Interviewer: The target is a putative DNA-binding domain-containing protein from Clostridium, possibly just one domain of it. Its sequence is: MEINNYIFREDVEIECKEAKGGLPKDIWETYSSFANTSGGTIYLGVKEKKGDFTVSGVDTAEKILKEFWDNLNNPKKISSNILNESNVQVLDIDNNKVIKITVLKADRRQKPVYIGENPFNQGKHSGTFRRNYEGDYKCSNEEIKRMIADQLDRSQDSLIL

The starting design is a 63-residue minibinder: SKEDIIKHYTEKFKKTQARLKREVEEAKGDPEKEKAAKEELESFEEDLENIIKDLELLAALNQ

The two are predicted to dock like this:
Amino acid sequence: MEINNYIFREDVEIECKEAKGGLPKDIWETYSSFANTSGGTIYLGVKEKKGDFTVSGVDTAEKILKEFWDNLNNPKKISSNILNESNVQVLDIDNNKVIKITVLKADRRQKPVYIGENPFNQGKHSGTFRRNYEGDYKCSNEEIKRMIADQLDRSQDSLIL
Amino acid sequence: SKEDIIKHYTEKFKKTQARLKREVEEAKGDPEKEKAAKEELESFEEDLENIIKDLELLAALNQ
């Protein structure tokens, strides 16, 4: 029931975002960064401060989810949807709604997972992102070229039918 | 295939280039807006030339 029990049960990358004002604008940088790195879980309606998690909730889960799926399924906005319905869950915690989004690591053939028209877009909130334990960072052009080169490599990936 | 992957990204670059060219045309008559649009287009076209060259080389080496 307590949010800490949900979070500590998963030994994965975690990103908590408040969502009382709706879908956070920076969720796509996190989606891109988790997909391109090691995966991770996004909790909407949770505040993190100095390692403590507090449920703040979402006001209208259905509206947030509709916006989330509409953007994720629009290839002009997000390069690819690597999620299925089971990756997005609404939790009821302390009479609050919390949205849990599990982003699996993208296959080498799916990388780069990026925001906008192409992976090299230089706009503030567009392009390709990667994760380290300090947050979401924009990939350099060289990192992006390496991801594309991995798509071109036929040795290891050709064994995956 | 390698050629399909290169074509895929080349098409995306062409779409971005076309959009930036339209924004320059739409900014005519507003000097500040036109200057910003032209600078973005020029920056993108410089990056585009180098990126496509590098991708073509990478595809050739994997043959």

How does it sit?

Designer: The structures and binding outcomes here all come from computation, not measurement. The binder presents two helices. On the first, K2, I5 and Y9 lie along the target's I148, Q151 and L152, while K12, F13, T16 and R19 meet the target loop from Y114 to F120. On the second, I51, D54, L55 and L58 touch the target's F120, K145, I148 and A149, respectively.

Interviewer: The first round is L58->I, where the binder's leucine rests on the target's A149. Would it bind weaker than the starting design, or stronger?

Designer: Probably neither; the predictions are roughly equal. Isoleucine still reaches A149, and a similarly sized hydrophobic side chain seems to do the same job.

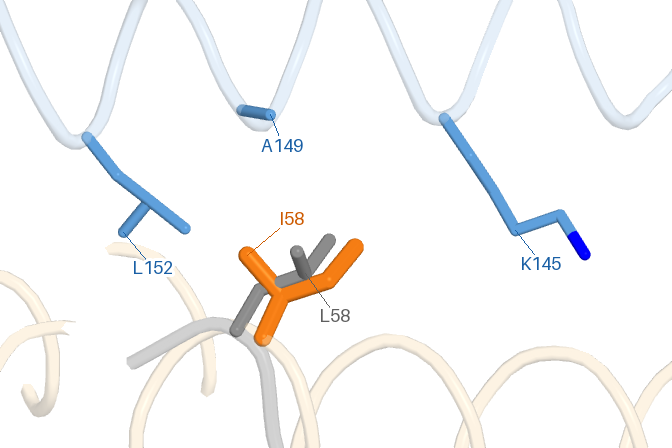
L58->I beside the target's K145, A149 and L152, with the old side chain gray, the new one orange and target residues blue. The close-ups each come from a single predicted structure, whose polar contacts are dashed; the text counts only contacts that most of the models share.

Interviewer: The binder's K2 leans on the target's L152. If K2->E were built, would it beat the running best?

Designer: It is predicted to fall short, with no reliable placement on the target. Bringing a negative charge near the target's D153 may be unfavorable.

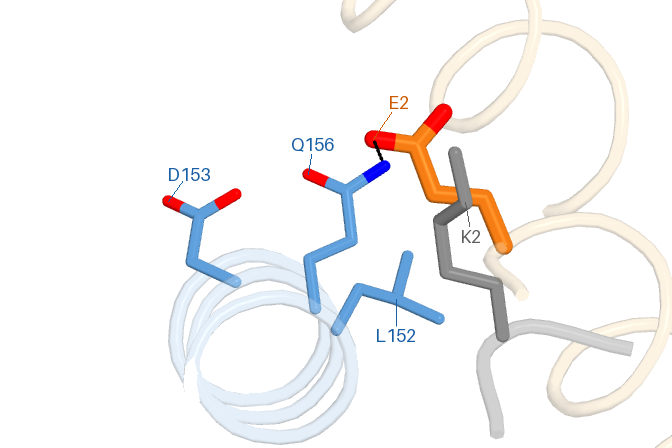
K2->E with the target's L152, D153 and Q156.

Interviewer: Is K2->Y, at that same contact with L152, expected to enhance affinity or reduce it?

Designer: It is expected to reduce it. Again the complex is uncertain. Tyrosine is neutral, so negative charge cannot be the only problem here.

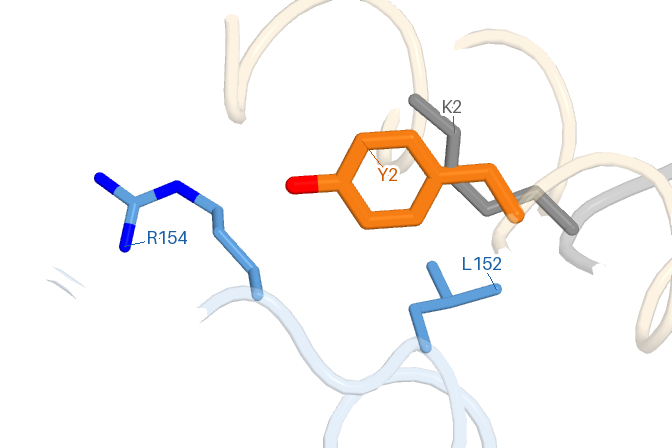
K2->Y with the target's L152 and R154.

Interviewer: The binder's I51 sits against the target's F120. Tell me what I51->L does to affinity.

Designer: It lowers the predicted affinity. The two residues differ only in branching, and without a dependable structure the cause is unclear.

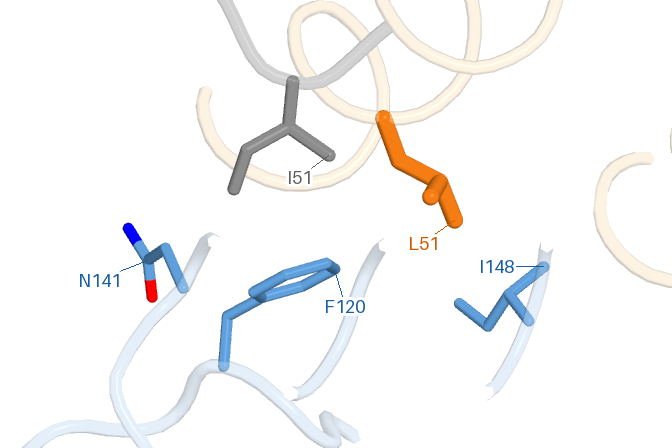
I51->L with the target's F120, N141 and I148.

Interviewer: The binder's N62 just grazes the target's L152 and D153. Which way does N62->K shift affinity?

Designer: In neither direction, by the prediction. Lysine gains a salt bridge with D153, but an exposed charge pair may do little better than the water it displaces.

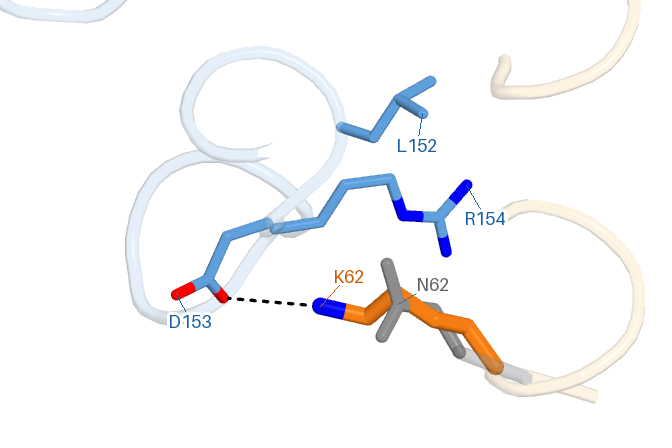
N62->K with the target's L152, D153 and R154.

Interviewer: Back to the lysine on the target's L152. Would K2->I bind weaker or stronger?

Designer: Weaker is the prediction, with no convincing binding arrangement. A hydrophobic neighbor for L152 apparently isn't enough. No replacement has been kept so far.

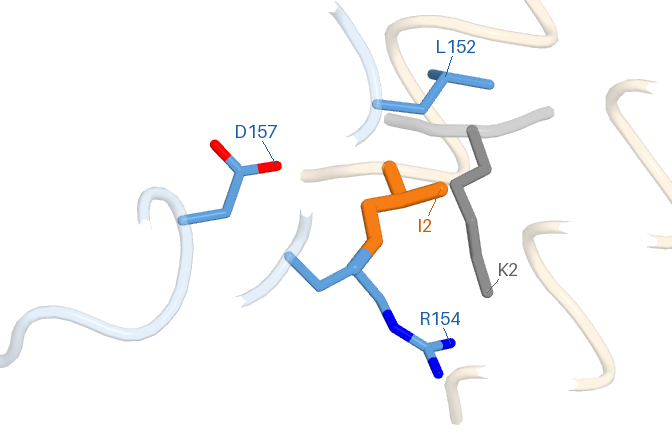
K2->I with the target's L152, R154 and D157.

Interviewer: The binder's K12 hydrogen-bonds to the target's Y114 and packs against Y114 and N118. Would K12->G beat the running best?

Designer: Yes, it is predicted to, and it becomes the new running best. Glycine only brushes the target's E117 and N118, but other binder residues step in. H8 hydrogen-bonds to Y114, K15 meets E117, and T16 hydrogen-bonds to N121. Glycine usually costs helix stability, but here removing the long side chain may let the helix settle against the loop.

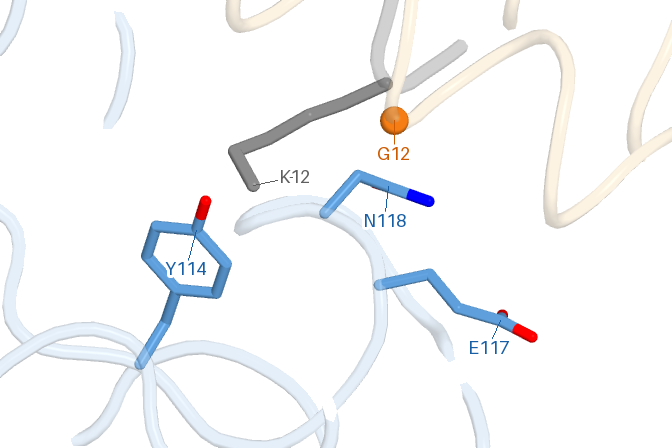
K12->G with the target's Y114, E117 and N118.

Interviewer: Is L58->W, replacing the leucine on the target's A149, expected to enhance or reduce affinity?

Designer: The expectation is a reduction. Tryptophan still touches A149, and the binder's F44 picks up the target's Q122. However, T16 loses its hydrogen bond to N121, and R19 its packing on E117. The bulky ring may nudge the binder out of position.

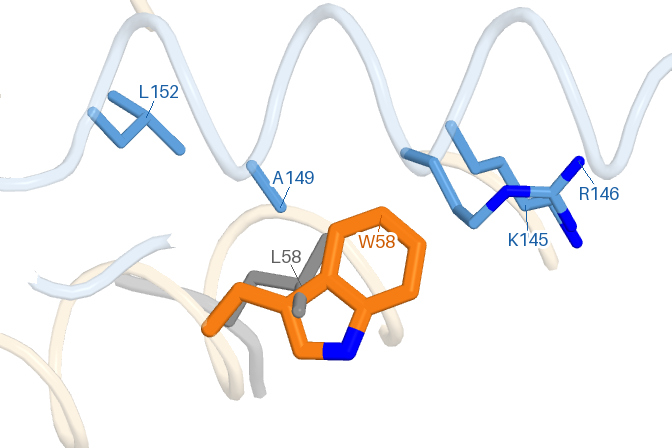
L58->W with the target's K145, R146, A149 and L152.

Interviewer: The binder's Y9 lies against the target's P119 and I148 and hydrogen-bonds to Q151. What does Y9->E do?

Designer: It lowers predicted affinity sharply, leaving no trustworthy complex. Glutamate probably cannot cover those nonpolar side chains as a ring does, and burying its charge would be costly.

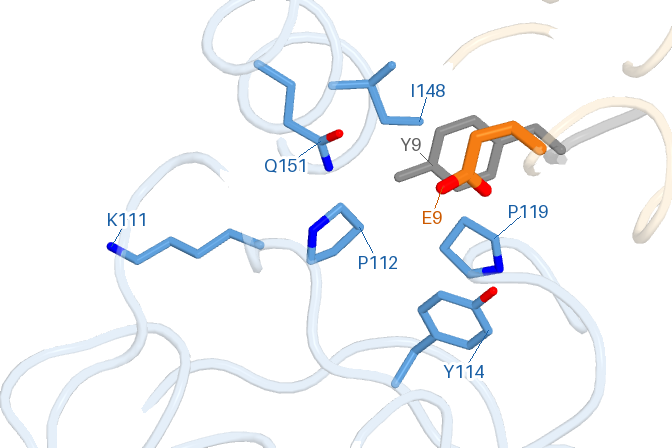
Y9->E with the target's Y114, P119, I148 and Q151.

Interviewer: The binder's R19 packs against the target's E117 and forms a salt bridge with it. Predict the direction for R19->Y.

Designer: Steeply downward for computed affinity, and the binder's position becomes uncertain. Tyrosine has no positive charge to offer E117, which suggests that this pairing matters.

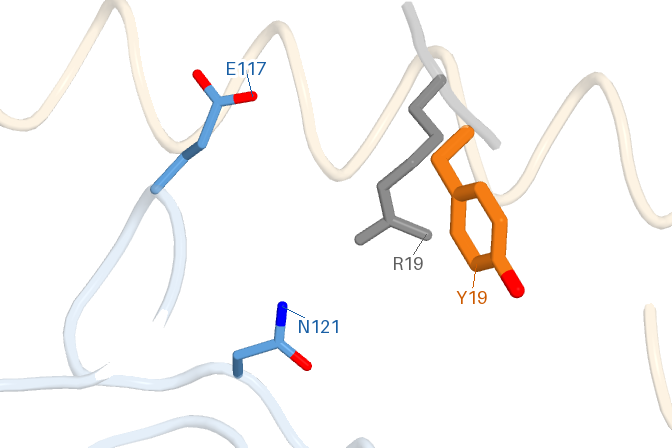
R19->Y with the target's E117 and N121.

Interviewer: Would K2->N, again replacing the lysine against the target's L152, bind weaker or stronger?

Designer: Stronger, in the model, so it joins G12 in the running best. Asparagine keeps the L152 contact, adds D153, and hydrogen-bonds to the backbone of D153. A short, neutral amide may fit there in a way glutamate, tyrosine and isoleucine cannot, although those were tried before G12 was present.

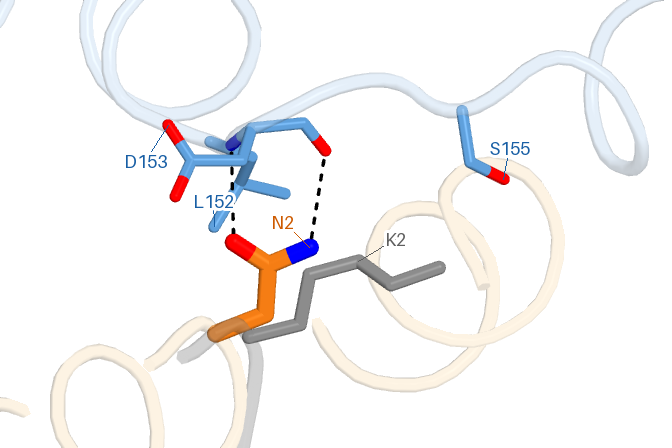
K2->N with the target's L152, D153 and S155.

Interviewer: The binder's F13 packs against the target's N118 and F120. Would F13->L beat the running best?

Designer: The prediction says yes, and L13 is carried forward with N2 and G12. Leucine keeps both partners, while the binder's T16 loses its hydrogen bond to N121. A smaller hydrophobic side chain may fit more comfortably, but the contacts alone don't explain the gain.

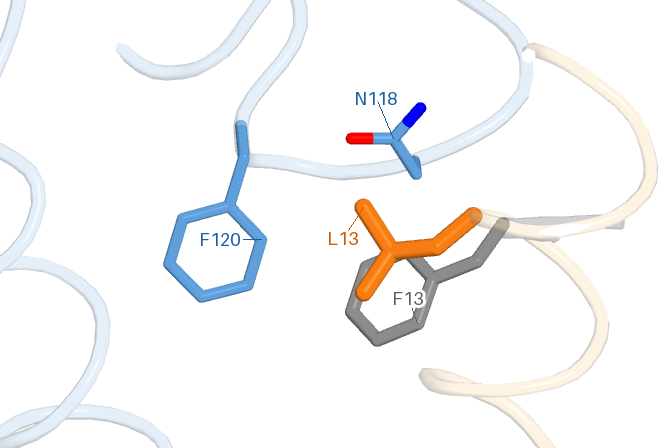
F13->L with the target's N118 and F120.

Interviewer: The binder's Y9 now touches the target's Y114 as well as P119, I148 and Q151, and still hydrogen-bonds to Q151. Is Y9->R expected to enhance or reduce affinity?

Designer: It is expected to reduce it greatly, and no credible placement emerges. With both charges faring badly, the site probably needs tyrosine's neutral ring, perhaps with its hydroxyl.

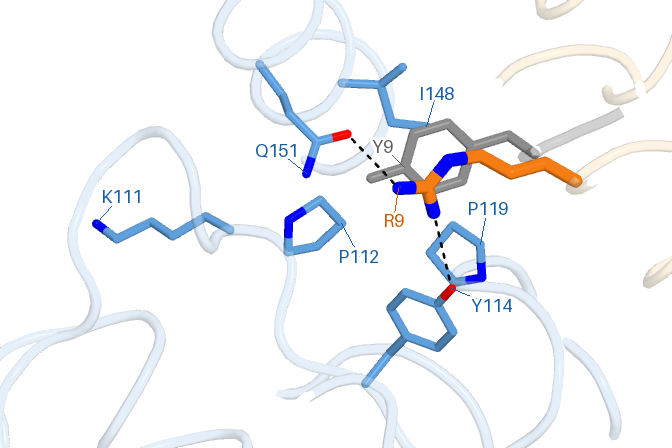
Y9->R with the target's Y114, P119, I148 and Q151.

Interviewer: The binder's S43 hydrogen-bonds to the target's Q122. Tell me what S43->D does to affinity.

Designer: It leaves predicted affinity about unchanged. Aspartate makes only a glancing contact with Q122, so that hydrogen bond seems to contribute little. Serine stays.

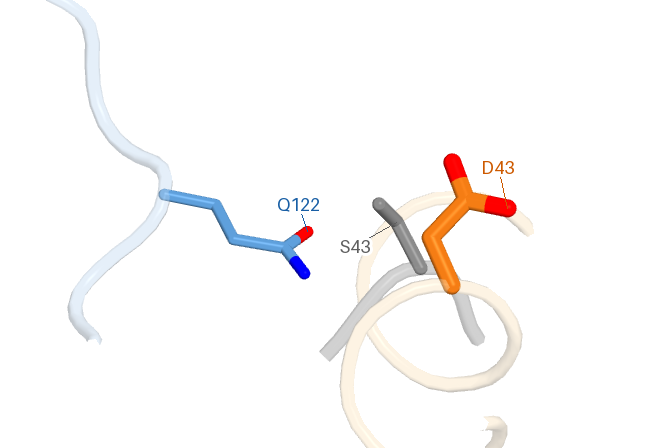
S43->D with the target's Q122.

Interviewer: I51->L comes up again, now on the design carrying N2, G12 and L13, where isoleucine still meets the target's F120. Which way does affinity shift?

Designer: Neither way to speak of, as modelled, so isoleucine stays. Leucine touches F120 and N141, and the binder's T16 regains its hydrogen bond to N121. This replacement hurt the starting design, so its effect appears to depend on the rest of the binder.

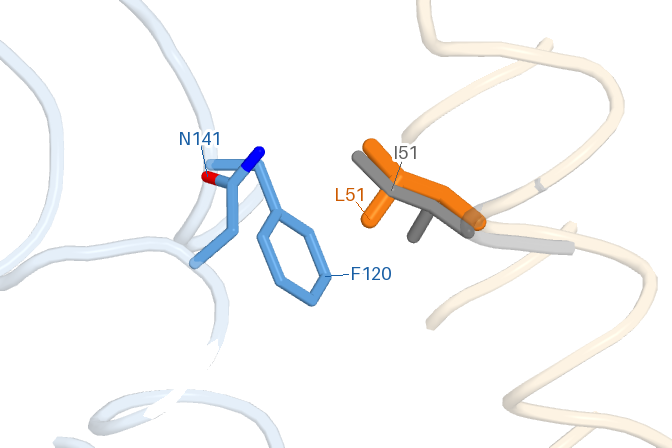
I51->L with the target's F120 and N141.

Interviewer: The binder's N62 now rests on the target's L152. Would N62->H bind weaker or stronger?

Designer: Probably neither; the two are computed to be about level. Histidine keeps the L152 contact. Together with the lysine result, that suggests a tolerant position at the helix end.

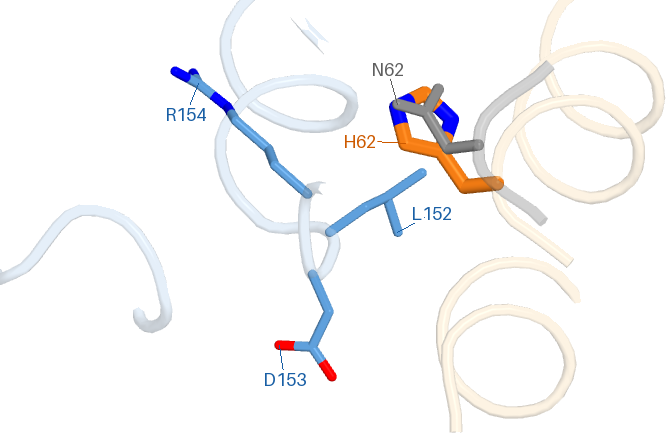
N62->H with the target's L152, D153 and R154.

Interviewer: The binder's Q17 has no lasting contact with the target. Would Q17->H beat the running best?

Designer: Probably not; they are predicted to be even. Histidine makes no consistent contact either, which likely explains the tie. Glutamine stays.

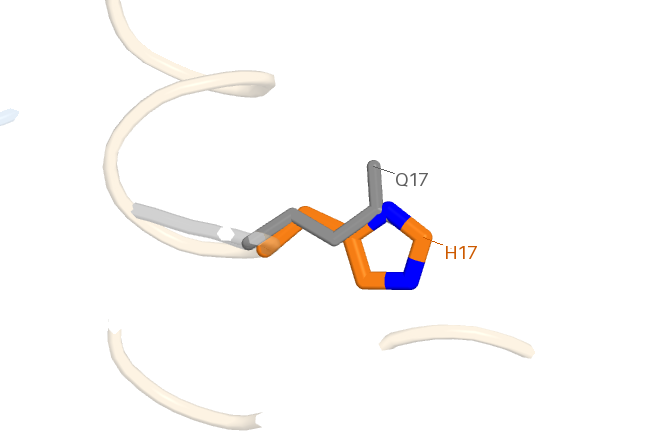
Q17->H, with no target residue close enough to be drawn.

Interviewer: Which design comes out best overall?

Designer: The one carrying K2->N/K12->G/F13->L. It is predicted to bind far better than the start, and its interface is modelled with confidence. Its sequence is: SNEDIIKHYTEGLKKTQARLKREVEEAKGDPEKEKAAKEELESFEEDLENIIKDLELLAALNQ

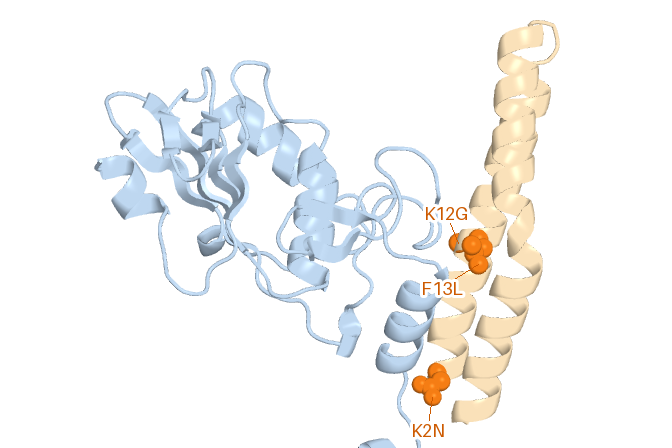
The final complex, with the target pale blue, the binder pale orange and the side chains that differ from the start as orange spheres.

Interviewer: What does this target want from a binder?

Designer: Above all, the predictions favor keeping the binder's Y9, which spans the target's Y114, P119, I148 and Q151, and its R19, whose positive charge pairs with E117. They also favor asparagine at position 2 to reach the backbone of D153, glycine over lysine at 12, and leucine over phenylalanine at 13, beside N118 and F120.

Around these, the binder's I5, I6, I51, L55 and L58 provide medium-sized hydrophobic side chains against the target's F120, I148, A149 and L152. Its H8 and T16 hydrogen-bond to the loop, and D54 pairs with the target's K145. Of these supporting positions, only 51 and 58 were varied.

The predictions argue against a charge at binder position 9, tyrosine at 19, tryptophan at 58, and glutamate, tyrosine or isoleucine at 2. Positions 17, 43 and 62 tolerate the replacements tried, and an extra salt bridge or hydrogen bond does not by itself raise predicted affinity.